# Designing a minibinder against the ISWsu1 transposase

The target is ISWsu1, a bacterial transposase of the IS3 family. The sequence used here may represent a single domain of the protein.

Target sequence: MKQEHSISERQACESVGLARSTAQYRKTPPDDTPIIQALEQLTQKHPAIGVWQCHHRMRLMGHQWNFKRVYRVYTGLGLNIRRRAKKRLPARVKQALFRPEGPDQVYSIDFMHDSLWDGRTYRLLNVIDDYNREVLAIEVDTSLPALRVIRVLERIKAVRPLPKMIRVDNGPEFISAKLDHWCREHGITLTYIQPGKPTQNAYIERLNGSIRRELLSAYVFRTLSEVREKADEWMTDYNHHRPHKALGYWPPAPIQP

Starting binder, 63 residues: NLEDERIVIEGLRVAKQARMKPGVDMDVANRAQKYSFQLARSTDPAEKERLKAILRELMARLQ

Co-folded model of the target and the binder:
Amino acid sequence: MKQEHSISERQACESVGLARSTAQYRKTPPDDTPIIQALEQLTQKHPAIGVWQCHHRMRLMGHQWNFKRVYRVYTGLGLNIRRRAKKRLPARVKQALFRPEGPDQVYSIDFMHDSLWDGRTYRLLNVIDDYNREVLAIEVDTSLPALRVIRVLERIKAVRPLPKMIRVDNGPEFISAKLDHWCREHGITLTYIQPGKPTQNAYIERLNGSIRRELLSAYVFRTLSEVREKADEWMTDYNHHRPHKALGYWPPAPIQP
Amino acid sequence: NLEDERIVIEGLRVAKQARMKPGVDMDVANRAQKYSFQLARSTDPAEKERLKAILRELMARLQ
């Protein structure tokens, strides 16, 4: 019989003529094995994943487990011990983040750096669409001068419209006559983020935090090729599978069923 | 050599994992990372043995 014990017991009771209006199969404790298996798969694939993301990825995969049950199993497996708890800050006057009205209107660009196993440094150039938080590029090299930034933007131009505005910080790489000229030639306003204005760069700061936790701190890299491979895998997963509260818990570029 | 590389990788992995835990002594984790890089770049056998001993102690403290 393909049914659970409850259906079999109900049918057997009907066969013997018992009244079963309040008949109950012996209630078993909730079987957490499927949640445990899903959590094990998610944490194996994503070593730094938190319970909120686990829950919403499970929802995207079609599971109907509520957050409270997922949280209980998550903590019962000790997964919260492997992750630094987020601190709750005092309530503040919230400022609304500016969100463009559509894709390809405002991009944000920033650099990160880290080290290979032997201490050699490398940099990441991260490009995000402020509209839906889609990652458009994670370019990895030991040096990423203005001409390389332009090459990345040319690659993006090949498959989608260029934006009306690009936001950057005041890093020396972004203070470049070549980049400024290229932006003007393409009708792009290059906007420098002012110090002390955190709402101007909030989306790319959140991206950088996720990349630090989930990619750069999750692995030890021996070569730039390994970094590029893992960054490409991370970007694909982020764009197509990572839920975002601000997007109604959808990823930036969902894969259509 | 292969033993030196293995210790460097483990020292870096332990340091990265420790930084994700609450209540970790960040100075110990940062030192484990620093000395792992020094071991990876060292060409002096005496320095390598000293660094390996230090790293084993720091990794034990981070477990």
């Amino acid at each position: 019989m393909k049914q659970e014990h409850s259906i079999s017991e109900r049918q057997a009771c009907e066969s013997v003529g018992l009244a079963r209006s309040t008949a109950q199969y012996r209630k078993t404790p909730p079987d957490d094995t499927p949640i445990i298996q899903a959590l094990e798969q998610l944490t194996q694939k994503h070593p730094a994943i938190g319970v909120w993301q686990c829950h919403h990825r499970m929802r995207l995969m079609g599971h109907q487990w509520n957050f409270k049950r997922v949280y209980r199993v998550y903590t019962g497996l000790g997964l919260n011990i492997r992750r630094r708890a987020k601190k709750r800050l005092p309530a503040r006057v919230k400022q609304a983040l500016f969100r463009p009205e559509g894709p390809d209107q405002v991009y944000s660009i920033d650099f990160m750096h880290d080290s290979l196993w032997d201490g050699r440094t490398y940099r990441l150039l991260n490009v995000i669409d402020d509209y839906n938080r889609e990652v458009l590029a994670i370019e990895v090299d030991t040096s990423l001068p203005a001409l390389r930034v332009i090459r990345v933007l040319e690659r993006i131009k090949a498959v989608r419209p260029l934006p009306k505005m690009i936001r950057v910080d005041n890093g020396p790489e972004f203070i470049s006559a070549k980049l400024d000229h290229w932006c003007r030639e393409h009708g792009i306003t290059l906007t420098y983020i002012q110090p002390g204005k955190p709402t101007q760069n909030a989306y790319i700061e959140r991206l950088n935090g996720s990349i630090r936790r989930e990619l750069l701190s999750a692995y030890v890299f021996r070569t730039l090729s390994e970094v590029r491979e893992k960054a490409d895998e991370w970007m694909t997963d982020y764009n197509h599978h990572r839920p975002h509260k601000a997007l109604g818990y959808w990823p930036p570029a969902p894969i259509q069923p | 050599n292969l033993e030196d590389e293995r210790i460097v990788i483990e020292g870096l992995r332990v340091a990265k994992q420790a930084r994700m835990k609450p209540g970790v002594d960040m100075d110990v984790a940062n030192r484990a990372q620093k000395y792992s890089f020094q071991l990876a770049r060292s060409t002096d056998p005496a320095e390598k043995e000293r660094l390996k001993a230090i790293l084993r102690e720091l990794m034990a403290r981070l477990q």

The site on the target includes the stretch from D114 to G119, the helical residues R212, R213 and L216 to A218, and the loop residues R83 to A85, Y219, V220 and R222.

All structures and outcomes here are computed, with each design judged at its predicted interface and nothing measured. Each design is made from, and compared with, the best one so far, called the baseline.

## Design 1: M20A

Problem: What happens when M20, in the binder's first helix, is cut back to alanine?

Solution: M20A gives a predicted loss and is dropped. M20 makes a backbone-to-backbone hydrogen bond with target R84, whereas the alanine variant cannot be placed reliably on the target. Alanine has the same backbone groups, so that bond alone does not explain the loss.

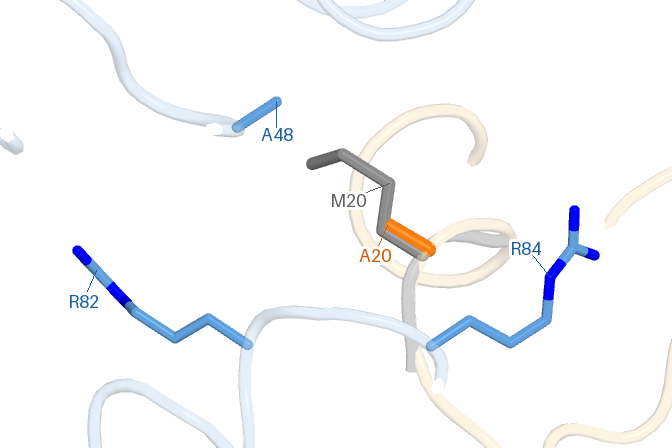
M20A overlaid on the earlier pose, with the old side chain gray, the new one orange and target A48, R82 and R84 blue. These views use one predicted model apiece and draw its polar contacts as dashes; some don't hold up in repeat predictions, and the text doesn't count them.

## Design 2: A40I

Problem: How does isoleucine compare with alanine at position 40, in the binder's second helix?

Solution: A40I is inferior by the score, so alanine stays. A40 rests against target W117 and D118, and with isoleucine the binder's placement becomes uncertain. A branched side chain may need more room than this close approach allows.

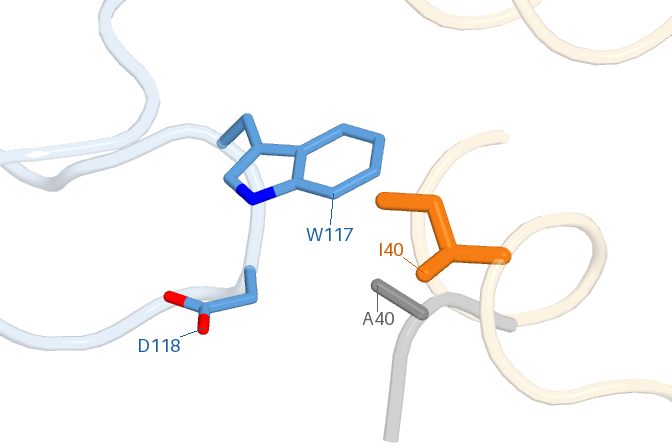
A40I beside target W117 and D118.

## Design 3: V8I and A40L

Problem: What follows from enlarging one hydrophobic side chain on each of these two helices?

Solution: The predicted effect of V8I with A40L is negative, and neither is kept. In the baseline, both positions touch target W117, and A40 also meets target D118. The variant has no dependable docking arrangement. Crowding at position 40 would fit Design 2, but the two changes cannot be separated here.

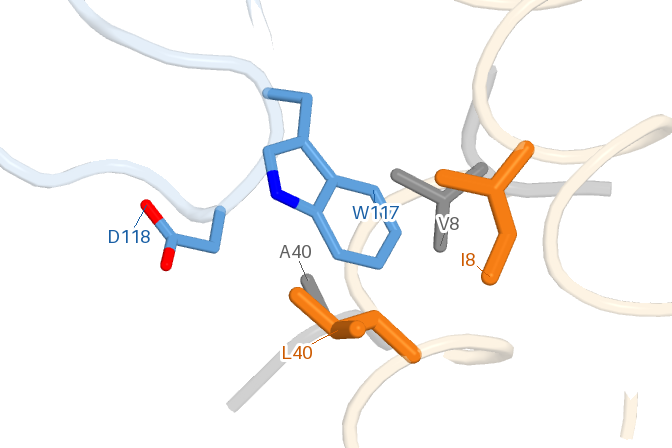
V8I and A40L with target W117 and D118.

## Design 4: R13S and K16Q

Problem: What if two positive residues on the binder's first helix become neutral and polar?

Solution: With R13S and K16Q, the design is less likely to bind, by the model, and the baseline stands. Binder R13 only grazes target V220, while K16 hydrogen-bonds to the backbone of target L216 and Y219 and lies against S217. The variant finds no convincing position. Losing the lysine is the likelier cause, though this pair does not isolate it.

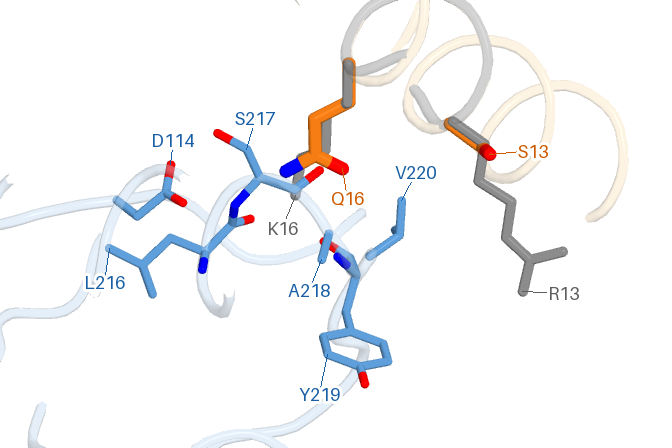
R13S and K16Q overlaid on the earlier pose, near target D114 and L216 to V220.

## Design 5: F37H

Problem: How does the binder respond when phenylalanine on its second helix becomes histidine?

Solution: F37H brings a predicted gain and enters the baseline. F37 lies across target S115, W117, D118 and G119, whereas H37 keeps to D118 and G119. The backbone bond between binder M20 and target R84 also disappears, so a better design need not have more contacts. A smaller ring with polar nitrogens may be a better neighbor for the target's aspartate and backbone.

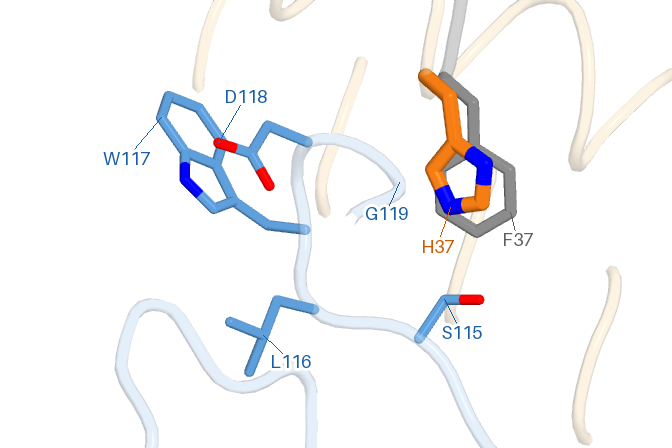
F37H against target S115 to G119.

## Design 6: R13L

Problem: What does leucine do in place of arginine at binder position 13?

Solution: R13L is superior by the score and is carried forward alongside F37H. Where arginine hardly reaches target V220, leucine settles against both Y219 and V220. Elsewhere, binder R41 gains contact with target D118. The aromatic ring and valine probably offer a surface better suited to a compact hydrophobic side chain than to a long, charged one.

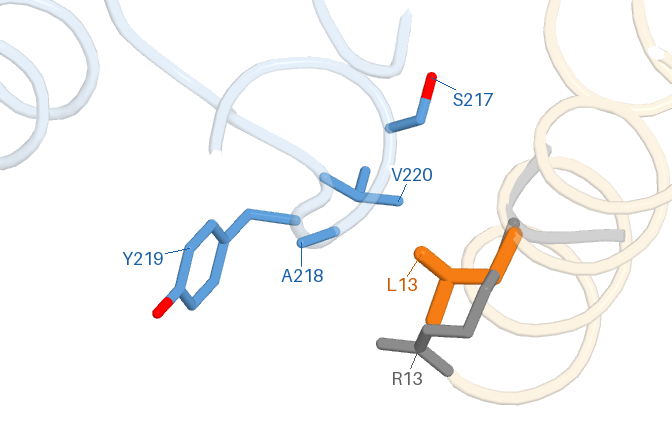
R13L beside target S217 to V220.

## Design 7: L12Y

Problem: What is the effect of tyrosine at the neighboring binder position, 12?

Solution: L12Y produces a large predicted loss, so leucine remains. Both residues contact target W117 and V220. With tyrosine, binder K16 loses its hydrogen bond to the backbone of target Y219, while binder Q17 gains one to the backbone of target S217. The bulkier ring may disturb the fit nearby even though it keeps the same partners.

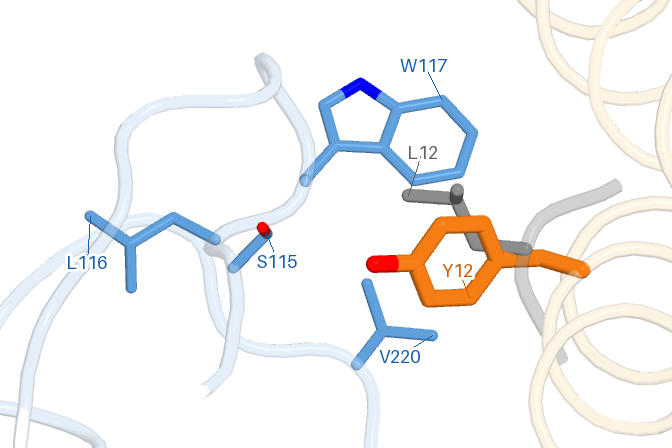
L12Y with target S115, L116, W117 and V220.

## Design 8: Q17I

Problem: What if the binder's polar Q17, on the first helix, becomes isoleucine?

Solution: Q17I has a negative predicted effect and is set aside. Glutamine just brushes target S217. Isoleucine makes no lasting contact, and the binder shifts on the target. Unlike leucine at position 13, this hydrophobic side chain seems to have no matching surface within reach.

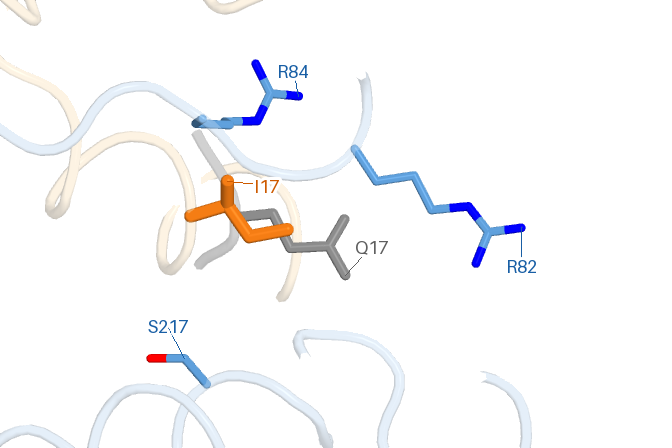
Q17I with target R82, R84 and S217.

## Design 9: R19K

Problem: Does it matter which positive residue occupies position 19 of the binder's first helix?

Solution: R19K is about level with the baseline by the score and is not adopted. Neither side chain holds a steady contact with the target, which probably explains the tolerance. Binder Q17 picks up a hydrogen bond to the backbone of target S217, without evident benefit.

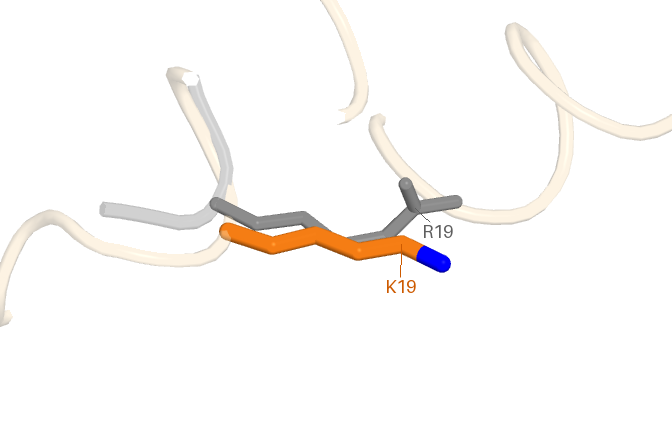
R19K, with no target residue close enough to be drawn.

## Design 10: H37R

Problem: How does arginine fare in place of the binder's H37?

Solution: H37R makes the design far less likely to bind, by the model, and histidine is retained. In the current baseline, H37 hydrogen-bonds to the backbone of target L116 and sits against D118 and G119. Arginine only skims that stretch, and binder R41 loses its packing against target D118. A positive charge near an aspartate apparently cannot replace the fit of the compact ring.

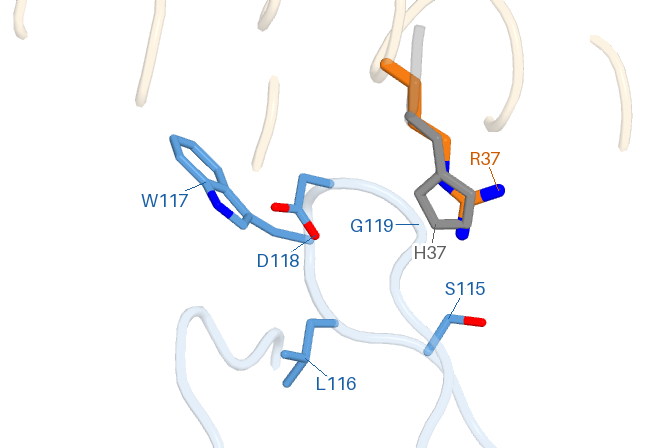
H37R alongside target S115 to G119.

## Design 11: I9Y and L13N

Problem: What happens when two aliphatic residues on the binder's first helix become tyrosine and asparagine?

Solution: Together, I9Y and L13N are far inferior by the score, and both are discarded. In the baseline, I9 contacts target V220, and L13 covers target Y219 and V220. The variant cannot be docked with confidence. Extra bulk at position 9, polarity at position 13, or both may spoil this hydrophobic patch.

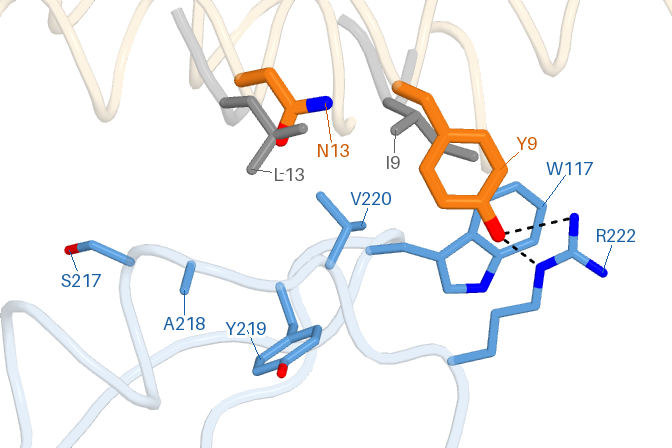
I9Y and L13N near target W117, Y219, V220 and R222.

## Design 12: K16E

Problem: What does reversing the charge at binder position 16 do?

Solution: The predicted effect of K16E is strongly negative, so lysine stays. In this baseline, K16 forms a salt bridge with target D114, hydrogen-bonds to the backbone of L216 and Y219, and contacts S217. With glutamate, no reliable complex emerges. A carboxylate would be expected to repel target D114, and it cannot donate hydrogen bonds to backbone carbonyls.

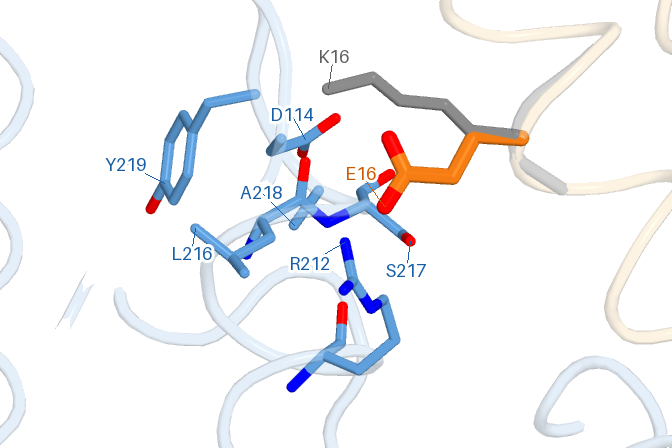
K16E overlaid on the earlier pose, near target D114, L216, S217 and Y219.

## Design 13: K21Q

Problem: What if K21, in a binder loop, becomes a neutral glutamine?

Solution: K21Q yields neither a clear predicted gain nor a loss, and the baseline is unchanged. Lysine makes glancing contact with target R83, and glutamine does the same with target R84. Removing a positive charge near arginines could ease repulsion, but this position seems too loosely engaged for that to matter.

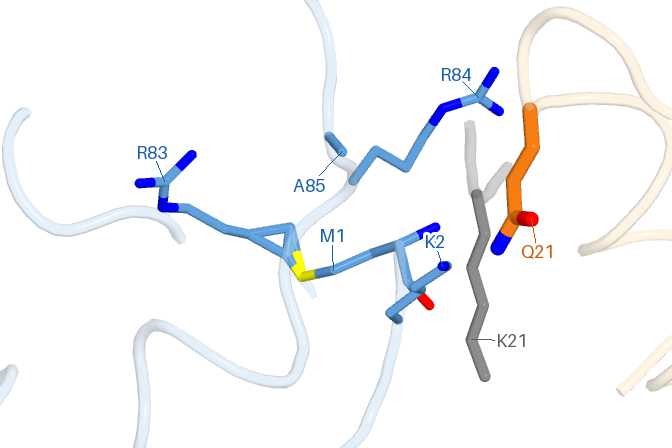
K21Q near target R83, R84 and A85.

## Design 14: P22W and H37L

Problem: How does the binder fare with tryptophan in its loop and leucine at position 37?

Solution: P22W with H37L gives a large predicted loss, and neither is carried forward. P22 rests on target R83, whereas tryptophan merely grazes target N80. Leucine lacks histidine's hydrogen bond to target L116 and scarcely meets W117 and G119.

The binder also moves. Its I9 gains contact with target R222, and its K16 with target Y219 and V220, but K16 loses the salt bridge to target D114. Binder L13 and M20 lose their packing against target Y219 and R213, respectively. Either change could drive this rearrangement.

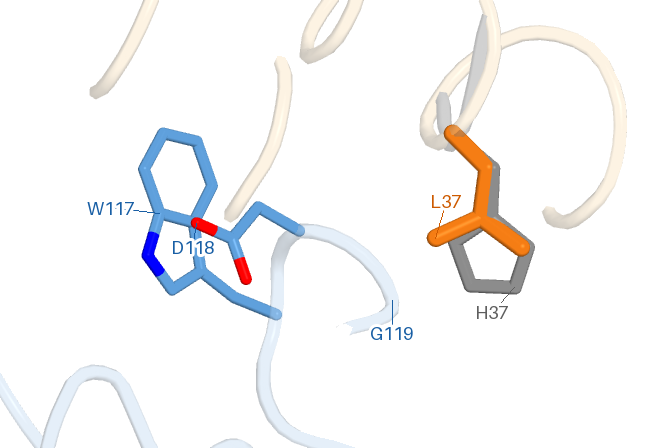
H37L near target W117, D118 and G119, with the old binder overlaid on the new pose.

## Design 15: K16V

Problem: What happens with a short hydrophobic side chain at binder position 16?

Solution: By the model, K16V leaves the design much less likely to bind, so it is dropped. Valine can supply neither lysine's salt bridge to target D114 nor its hydrogen bonds to target L216 and Y219, and the binder's position becomes uncertain. Taken with K16E, this suggests that avoiding repulsion is not enough, and that lysine's reach and charged tip contribute directly.

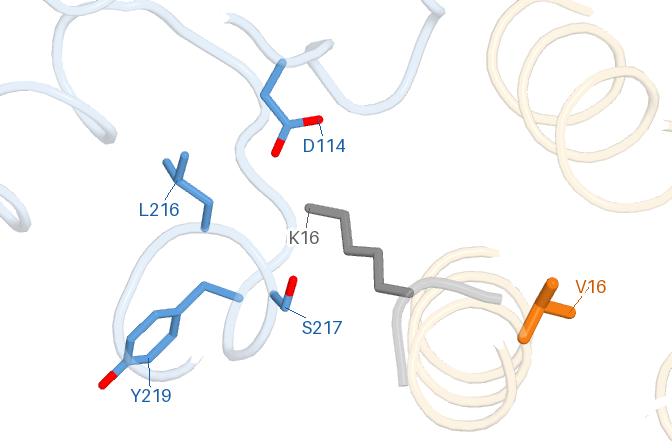
K16V overlaid on the earlier pose, with target D114, L216, S217 and Y219.

## Design 16: V8F

Problem: How does an aromatic ring compare with valine at binder position 8?

Solution: V8F is inferior by the score, and valine is kept. Both side chains touch target W117, but with phenylalanine, binder E5 no longer does. Binder Q17 gains a hydrogen bond to the backbone of target S217. The larger ring may compete with its own neighbor for room around the tryptophan.

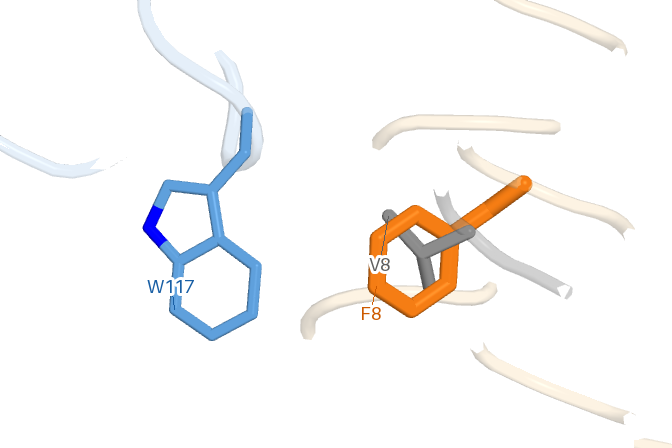
V8F beside target W117.

## Design 17: P22T and R41S

Problem: What follows when small hydroxyl-bearing residues enter the binder's loop and second helix?

Solution: P22T with R41S has a negative predicted effect, so the baseline holds. Threonine gives up proline's contact with target R83. Serine preserves arginine's hydrogen bond to the backbone of target D118 but loses the packing against it, and the binder shifts. A looser loop or the shorter side chain at position 41 could be responsible.

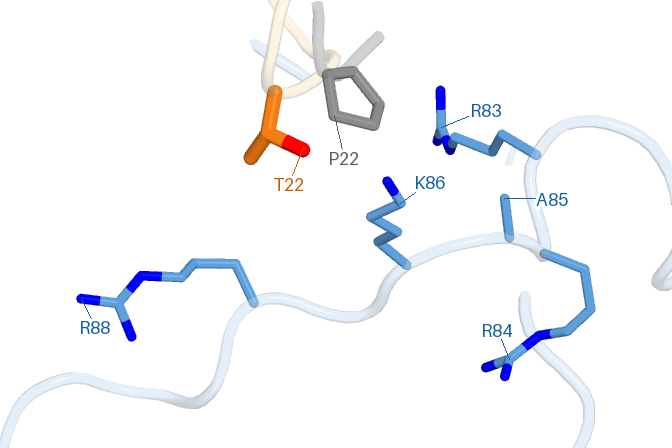
P22T near target R83 to K86 and R88.

## Design 18: I7V and M20L

Problem: What do two conservative hydrophobic changes on the binder's first helix do?

Solution: I7V with M20L gives a predicted gain, and both join the baseline. Position 7 has no steady target contact before or after. M20 lies against target R213 and S217, while leucine keeps only R213. Leucine's lower flexibility might help, but the contacts do not explain the gain, and neither change is tested alone.

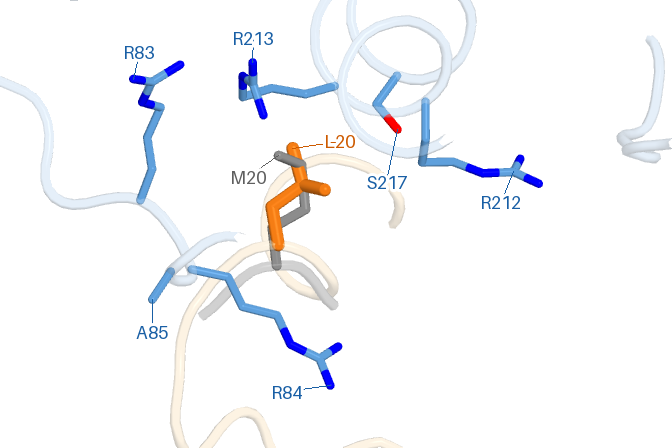
M20L with target R83 to A85, R212, R213 and S217.

## The resulting binder

Design 18 is the best overall. It carries I7V, R13L, M20L and F37H, and is far superior to the starting binder by the score.

Final sequence: NLEDERVVIEGLLVAKQARLKPGVDMDVANRAQKYSHQLARSTDPAEKERLKAILRELMARLQ

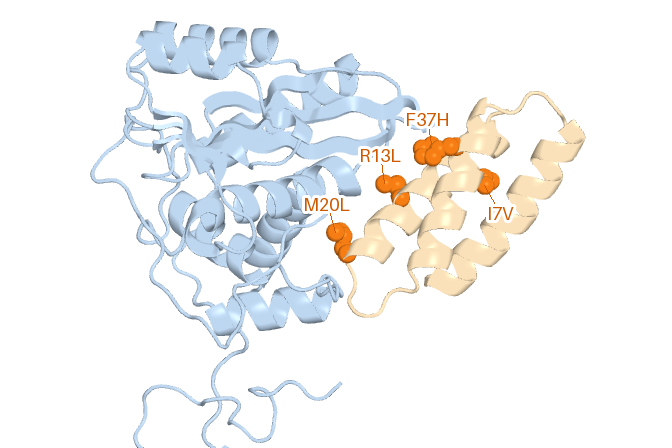
The whole final complex, with the target pale blue, the binder pale orange and the side chains that differ from the start as orange spheres.

## What this target wants from a binder

The predictions favor a first helix that lays aliphatic side chains, I9, L12 and L13, over the patch formed by target W117, Y219 and V220. Charged binder residues flank this patch. E5 forms a salt bridge with target R222, while K16 links target D114 with the backbone of L216 and Y219. Every design that replaces this lysine shows a predicted loss. Farther along, binder L20 meets target R213, and alanine at position 20 is disfavored.

On the second helix, the predictions favor a compact polar ring, histidine, at position 37 and a small alanine at position 40. Binder R41 adds contact with target D118, though its separate contribution is untested.

The model disfavors aromatic bulk at binder positions 8 and 12, larger aliphatic residues at 40, isoleucine at 17 and arginine at 37. Positions 19 and 21, which hardly engage the target, tolerate the changes tried.